Mutating a nanobody against a Chryseobacterium OmpA-like domain

The target is an OmpA-like domain-containing protein from Chryseobacterium: MKVKDTFSLPDVNFIGGRHVWLPSGNSNLLRLLKILKENPSLEVELQGHICCDYDNFDGEDADLGTFNLSWTRANAIKEFLLKQGIESTRIKVSGLGHLNPVIYPEITESDRMKNRRVELVLLNK

The starting nanobody is: QVQLQESGGGLVQAGGSLRLSCATSTHLSDNYIVAWFRQAPGKEREFVAVLLLRNGNTDYANSVKNRFTISRDNAKNTVYLQMNSLKPEDTAVYYCAAGNIQSDPPFYRDSFNWGQGTQVTVSS

Predicted structure:
């Protein structure tokens, strides 16, 4: 039995153009880590997102020079979890570019910050 | 490996319309996007439109918004690009591409499966 509910990681938002999350997200990432450690069979998908109307499917990652910023955001969180001992096979990563905004149109920088996010999907029950 | 084949390109007067087709060799799962890119002579390949198969969401480059529409026909394993109000600056080779949103992508820009392209020429 699998659960496909999608929800945002609260307060895990990113600097524009980068896969670096803001410090306000640290506590919720540690909460996710605790949940994964306490539920060893749990598998998740991290879904990365970008803001803004880019002229590309996805944005450029300013640190890497690749056009997969939504993916690199989700991967940054995966790499954090791996370093904390979570098995790689429990974490899938996807990049959705700007295809699934939580706020549209984006009028303020606050709106754009909300779209610069990673969301979590539970893959198993 | 999925194979992609574009068709429907040609010569058209400015203000006219064309519909491009991208046939896929197999049914693409919900983990795919299908996109159109274009490349004019002397320019880099640029994004045109994208369709997320998981939920049907689309997006477009600003230069083509409200003129181009991407859609699909699951029964025929085909994605379309309807191009209306064409301008000479739309002249390019148009490529369809498919990418898996869950792939561990390389840091290189060649993560998609690409078609061979179809020429669109818009005369003034």
């Amino acid at each position: 039995m699998k659960v496909k509910d999608t929800f945002s990681l609260p307060d895990v938002n990113f600097i524009g153009g980068r896969h670096v999350w803001l410090p306000s997200g640290n506590s919720n990432l540690l909460r996710l880590l605790k949940i994964l450690k306490e539920n060893p069979s749990l598998e998740v998908e991290l879904q990365g997102h970008i803001c803004c109307d880019y002229d590309n499917f996805d944005g450029e990652d300013a640190d890497l020079g690749t056009f997969n910023l939504s993916w690199t955001r989700a991967n940054a969180i995966k790499e954090f979890l791996l370093k904390q001992g979570i098995e790689s096979t429990r974490i899938k990563v996807s990049g959705l570019g700007h295809l699934n905004p939580v706020i549209y149109p984006e009028i303020t920088e606050s709106d754009r910050m909300k779209n610069r996010r990673v969301e979590l999907v539970l893959l198993n029950k | 490996q999925v194979q992609l084949q574009e068709s429907g390109g040609g010569l058209v007067q400015a203000g006219g319309s064309l519909r491009l087709s991208c046939a896929t060799s197999t049914h693409l799962s919900d983990n795919y996007i299908v996109a159109w890119f274009r490349q004019a002579p002397g320019k880099e390949r640029e994004f045109v439109a994208v369709l997320l198969l998981r939920n049907g969401n689309t997006d477009y480059a600003n230069s083509v918004k409200n003129r181009f529409t991407i859609s699909r026909d699951n029964a025929k394993n085909t994605v379309y690009l309807q191009m209306n109000s064409l301008k000479p600056e739309d002249t390019a080779v148009y490529y369809c591409a498919a990418g898996n949103i869950q792939s561990d992508p390389p840091f290189y820009r060649d993560s998609f499966n690409w078609g061979q392209g179809t020429q669109v020429t818009v005369s003034s």

Numbering is sequential along each chain, with no antibody scheme. All structures are computed, and each mutation's effect is inferred from the modelled interface rather than measured.

The site is mostly loops, with some strand and helix. At the start, the nanobody's CDR2 meets target E45, H98, L99 and N100, and both CDR1 and CDR2 touch target F57. CDR3 pairs its backbone with target G95 and reaches target W71 on the helix. Each variant is built on the current lead, initially this starting design.

With N to I at position 57 and F to Y at position 107, the complex is predicted to form less readily. Binder N57 hydrogen bonds to target N100 and the L99 backbone, while binder F107 rests on target T66. The variant has no reliable pose. Isoleucine's lack of a polar side chain may be responsible, though the mutations cannot be separated.

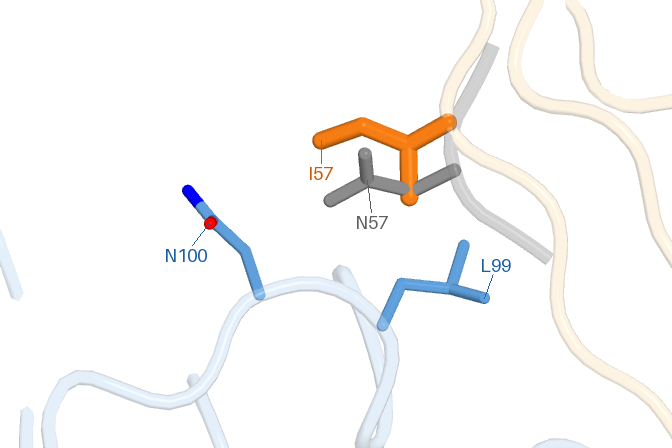
N to I at position 57, with the old side chain gray, the new one orange, and target L99 and N100 blue. Here and below, any dashes link polar atoms that lie close in one sampled model; the description keeps to bonds found in a majority of the models.

L to I at position 52, compared with the current lead, is predicted to reduce affinity. Binder L52 lies against target L99, and the variant cannot be placed with confidence. The two side chains match in size and are both hydrophobic, so the position of the branch probably matters.

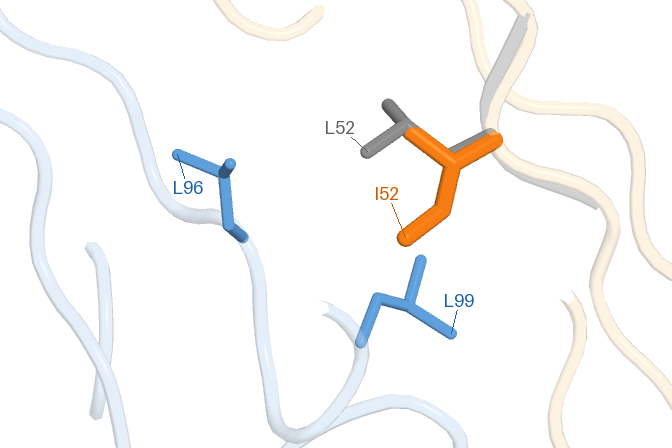
L to I at position 52, overlaid on the earlier pose beside target L96 and L99.

The variant with P to L at position 105 and R to S at position 109 shows far inferior predicted binding. The original residues only graze target N68 and F67, respectively, and the new pose is uncertain, so contacts do not explain the drop.

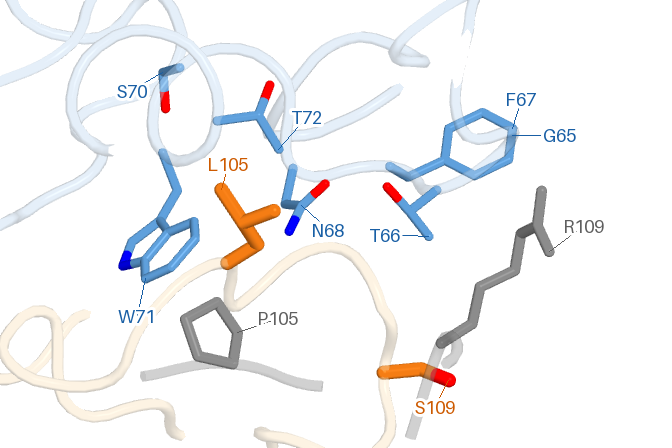
P to L at position 105 and R to S at position 109, overlaid on the earlier pose near target F67, N68 and W71.

When L to G at position 52 and F to M at position 107 are introduced, modelled binding declines. No dependable pose emerges. Glycine removes the side chain that meets target L99, and methionine replaces the ring beside target T66. Either could cost packing.

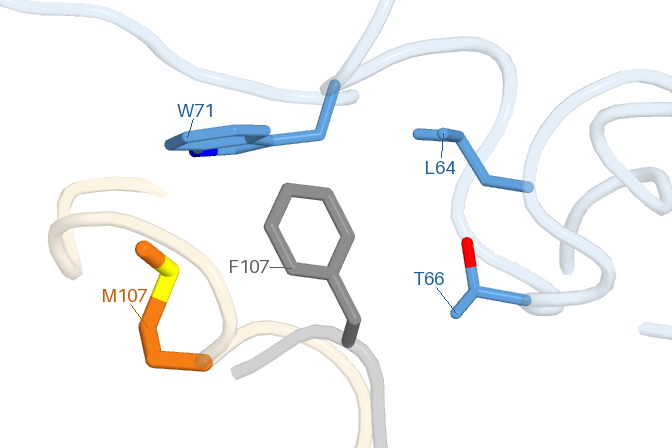
F to M at position 107, overlaid on the earlier pose near target L64, T66 and W71.

Relative to the current lead, D to P at position 104 strengthens the predicted association. Both residues sit against target W71, and binder P105 now settles onto target N68. Proline plausibly suits the indole ring better than a carboxylate does, and may also stiffen CDR3. This becomes the current lead.

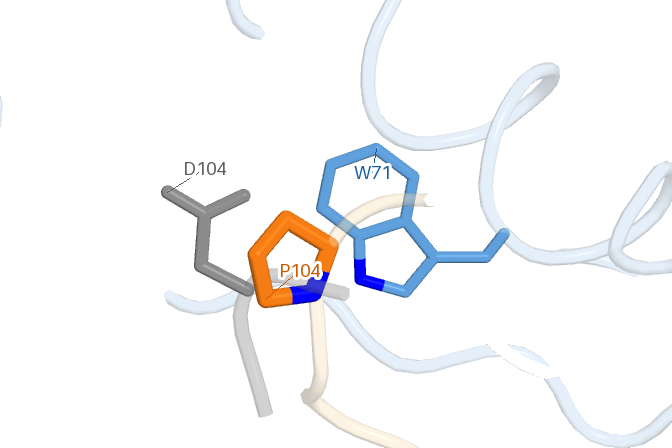
D to P at position 104, beside target W71.

With I to A at position 33 and F to L at position 107, the complex is expected to form far less readily. Binder I33 contacts target F57, whereas binder F107 has no consistent partner in this lead. Both mutations trim hydrophobic surface, but the pose is unresolved and the cause stays open.

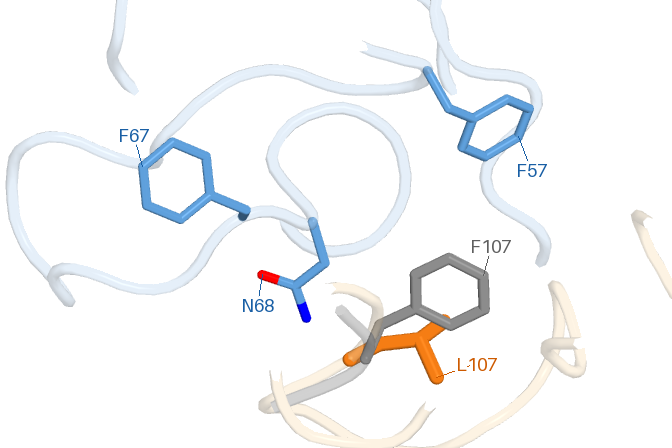
F to L at position 107, with target F57, F67 and N68.

I to L at position 101 with Q to D at position 102 is predicted to reduce affinity sharply. Both original residues lean on target S94, and their backbones hydrogen bond to target G95 and W71, respectively. The variant has no trustworthy placement. Side chains influence backbone shape, so these swaps may disturb those bonds indirectly.

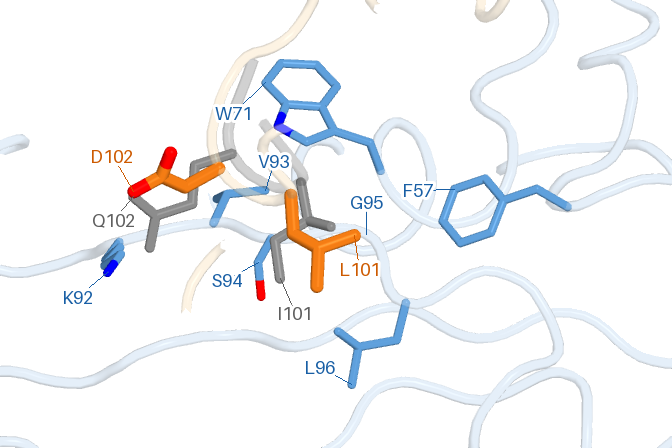
I to L at position 101 and Q to D at position 102, near target W71, S94 and G95.

The variant with I to T at position 101 and Y to R at position 108 is far inferior in computed binding. Binder I101 sits along target S94 and G95, and binder Y108 against target N56 and F67. Trading that aromatic ring for a flexible, charged chain could hurt, but the new contacts are unclear and neither mutation is isolated.

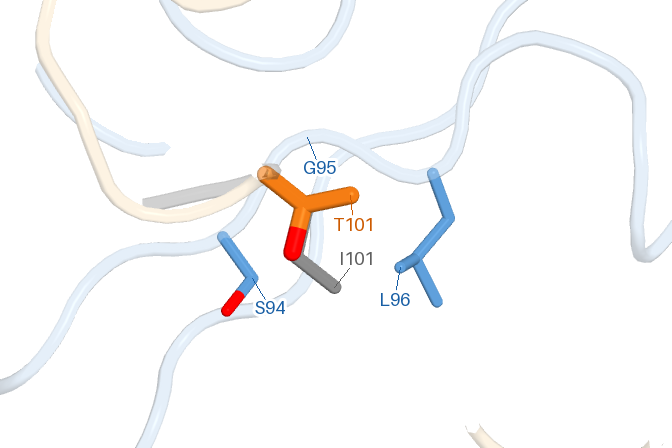
I to T at position 101, with target S94, G95 and L96.

When Q to L at position 102 and P to K at position 104 go in, predicted binding declines steeply. Both positions engage target W71 in the current lead, and the variant finds no convincing pose. Losing proline's rigidity may contribute.

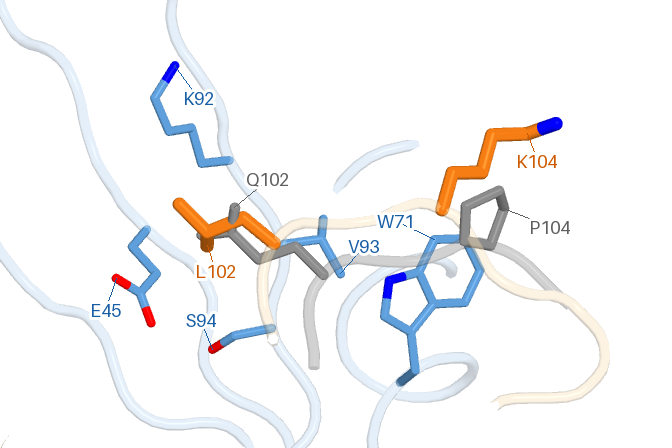
Q to L at position 102 and P to K at position 104, near target E45, W71 and S94.

Relative to the current lead, I to L at position 33 weakens the modelled association. Both isomers contact target F57, so the contacts leave the difference unexplained.

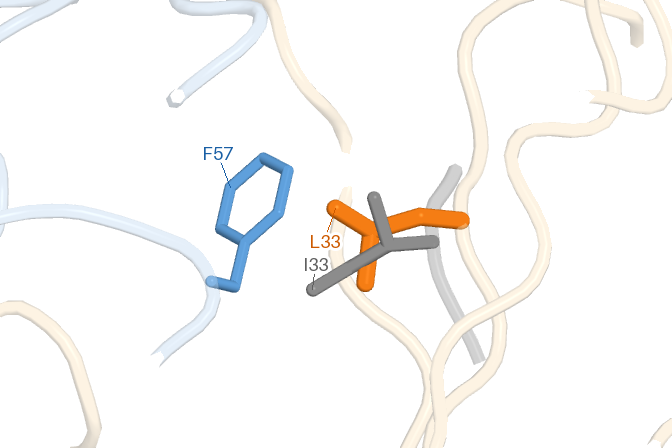
I to L at position 33, beside target F57.

With I to T at position 101 and P to R at position 105, the complex is predicted to form far more readily. Binder T101 keeps the backbone bond to target G95 but rests on target L96 instead of S94, while binder R105 only brushes target N68, where proline sat more firmly.

The pose also shifts. Target F57 exchanges binder I33 for framework residues F37 and F47, the latter leaving target D55 and N56, and the backbone of binder P104 gains a hydrogen bond to target N68. The new aromatic cluster may explain the gain, though neither mutation can take sole credit. Both are carried forward, including the threonine that fared badly alongside binder R108.

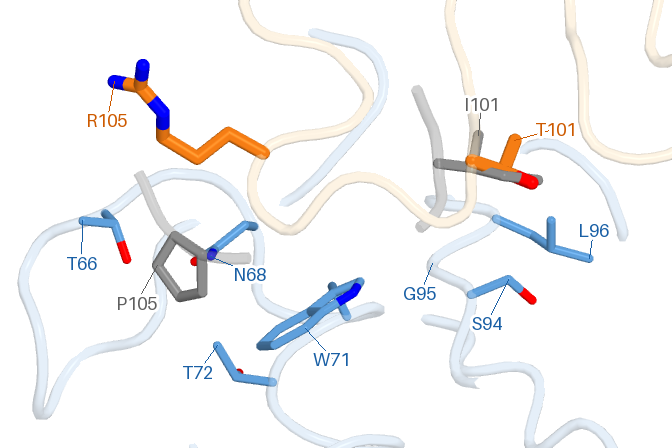
I to T at position 101 and P to R at position 105, near target N68, W71, G95 and L96.

L to F at position 52, compared with this new lead, is predicted to reduce affinity greatly. Binder L52 now only skims target L96, L99 and N100, yet the phenylalanine variant has no settled pose. A rigid ring may not fit the space that leucine occupies.

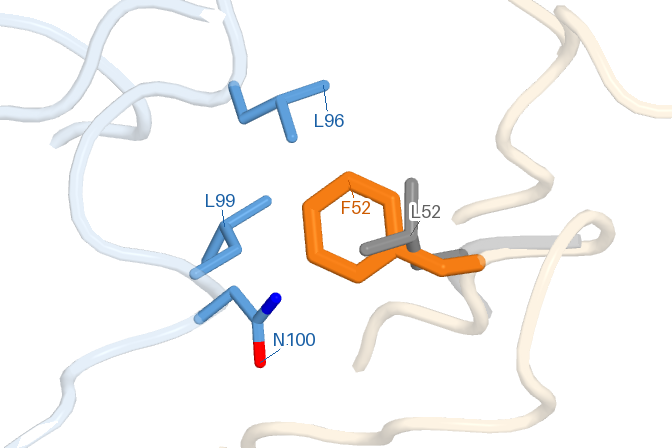
L to F at position 52, with target L96, L99 and N100.

The variant with L to H at position 52 and Y to F at position 108 has far inferior predicted binding. Binder Y108 lies against target F67 and hydrogen bonds to its backbone. With the new pose uncertain, both the missing hydroxyl and a polar ring near target L96 and L99 are suspects.

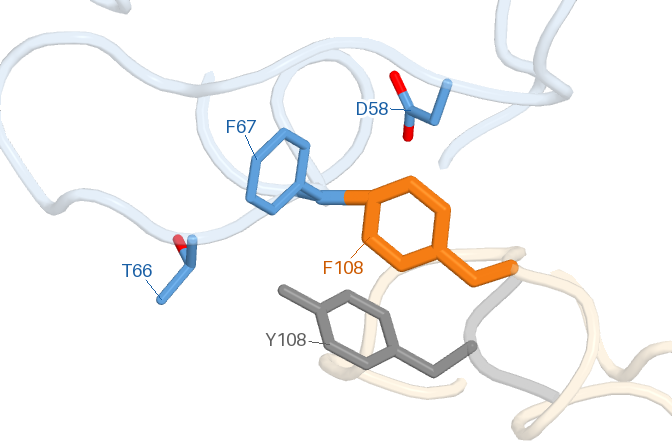
Y to F at position 108, with target D58, T66 and F67.

When S to D at position 103 is introduced, computed binding falls sharply. The backbone hydrogen bond from binder S103 to target W71 gives way to a glancing contact, and the pose shifts. Binder P106 leaves target W71 and G95 for T66, binder F107 loses target D58, and binder I33 regains target F57. The larger, charged side chain apparently unseats the loop.

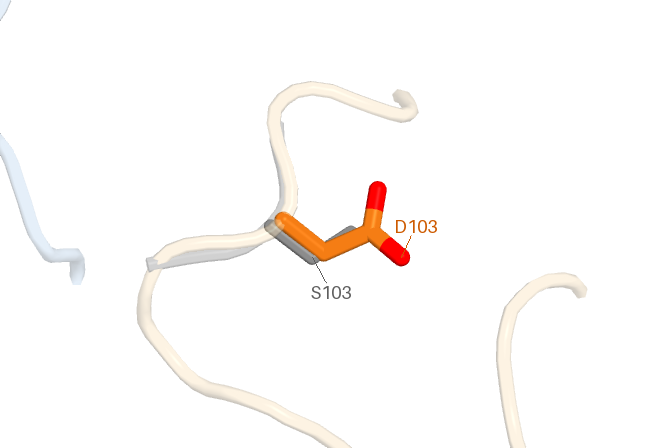
S to D at position 103, with no target residue close enough to draw.

Relative to the current lead, V to L at position 50 with F to L at position 107 greatly weakens the predicted association. Binder V50 touches target F57 and L99, and binder F107 now nestles among target F57, D58, G95, L96, G97 and L99. The variant cannot be reliably positioned. Leucine might crowd the first spot or underfill the second.

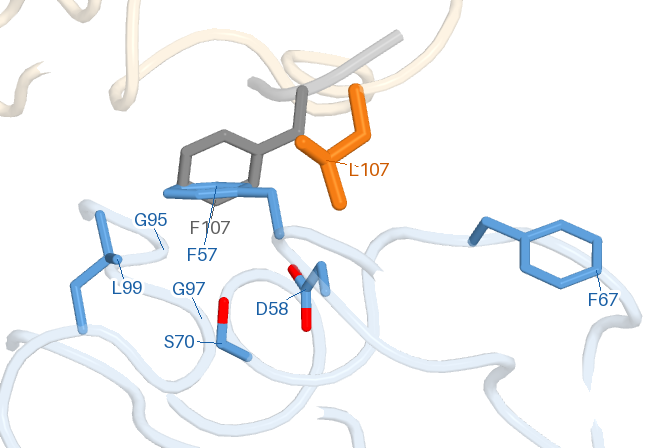
F to L at position 107, among target F57, D58, G95, G97 and L99.

With D to Y at position 30 and D to S at position 110, the complex is expected to form more readily. Neither aspartate has a lasting target contact, nor does the new serine, and the tyrosine just reaches target E45. Elsewhere, binder R54 gains a hydrogen bond to target S94. Shedding negative charge may help at a site that includes target E45 and D58. Both mutations join the current lead.

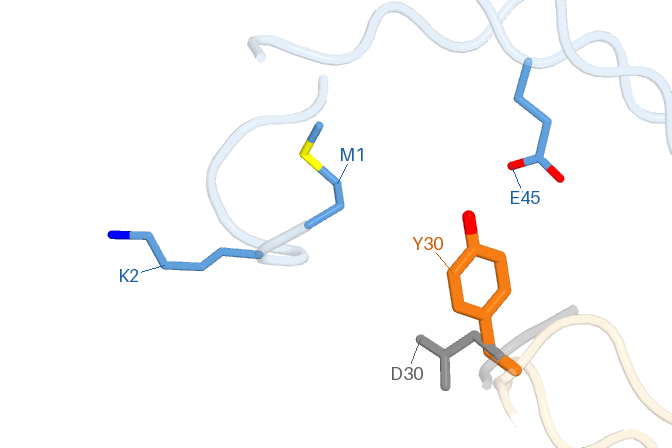
D to Y at position 30, with target M1, K2 and E45.

L to M at position 52 with T to I at position 101 is predicted to reduce affinity. Both keep their contacts, with methionine adding target L96 and isoleucine adding target S94. Binder Q102 gains a hydrogen bond to target E45, but binder R54 loses its bond to target S94. That loss may matter more than the added contacts.

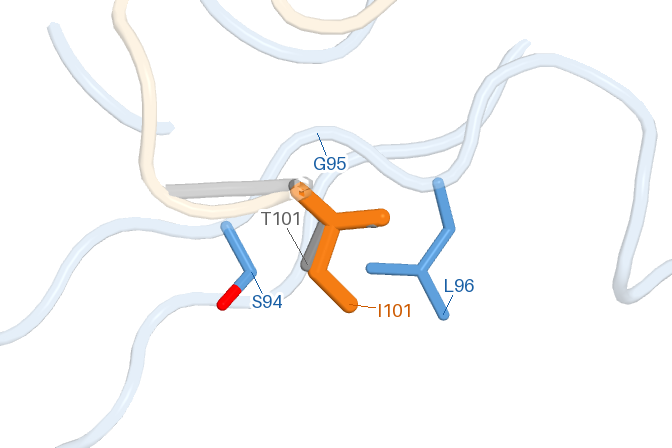
T to I at position 101, with target S94, G95 and L96.

The variant with T to W at position 101 and F to V at position 107 is far inferior in modelled binding. It has no credible pose. Tryptophan may obstruct the backbone pairing with target G95, and valine is probably too small to span target F57 and L99 as phenylalanine does.

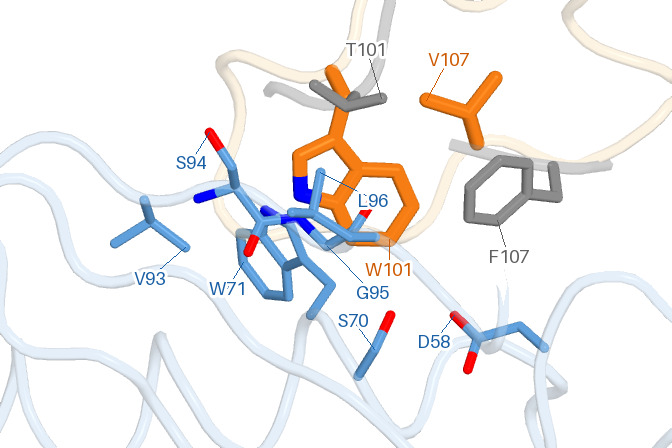
T to W at position 101 and F to V at position 107, overlaid on the earlier pose near target D58, W71, G95 and L96.

The best design carries Y30, T101, P104, R105 and S110. Its interface is confidently modelled, and it is predicted to bind far better than the start: QVQLQESGGGLVQAGGSLRLSCATSTHLSYNYIVAWFRQAPGKEREFVAVLLLRNGNTDYANSVKNRFTISRDNAKNTVYLQMNSLKPEDTAVYYCAAGNTQSPRPFYRSSFNWGQGTQVTVSS

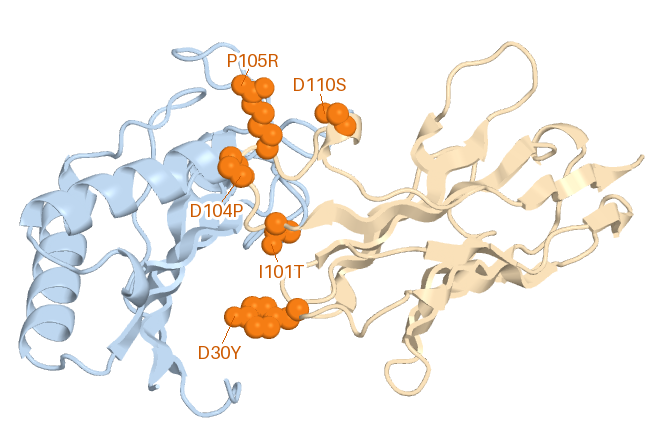
The final complex, with the target pale blue, the binder pale orange and the changed side chains as orange spheres.

For this target, the predictions favor a hydrophobic center, with binder F37, F47, V50, F107 and F112 around target F57, and binder V50, L52 and F107 on target L99. Polar residues border it: binder R54 forms a salt bridge with target E45, binder N55 and N57 hydrogen bond to target N100, and binder D59 to target H98.

In CDR3, they favor a loop that presents its backbone to target G95, W71 and N68, with a small serine at 103, proline at 104, and tyrosine at 108 against target F67. Binder T101 with R105, and Y30 with S110, are supported only as pairs. The predictions argue against isoleucine or phenylalanine at 52, leucine at 33 and aspartate at 103. Every variant replacing binder F107 or Y108 also loses ground, though always alongside a second mutation, so keeping both rings is the cautious choice.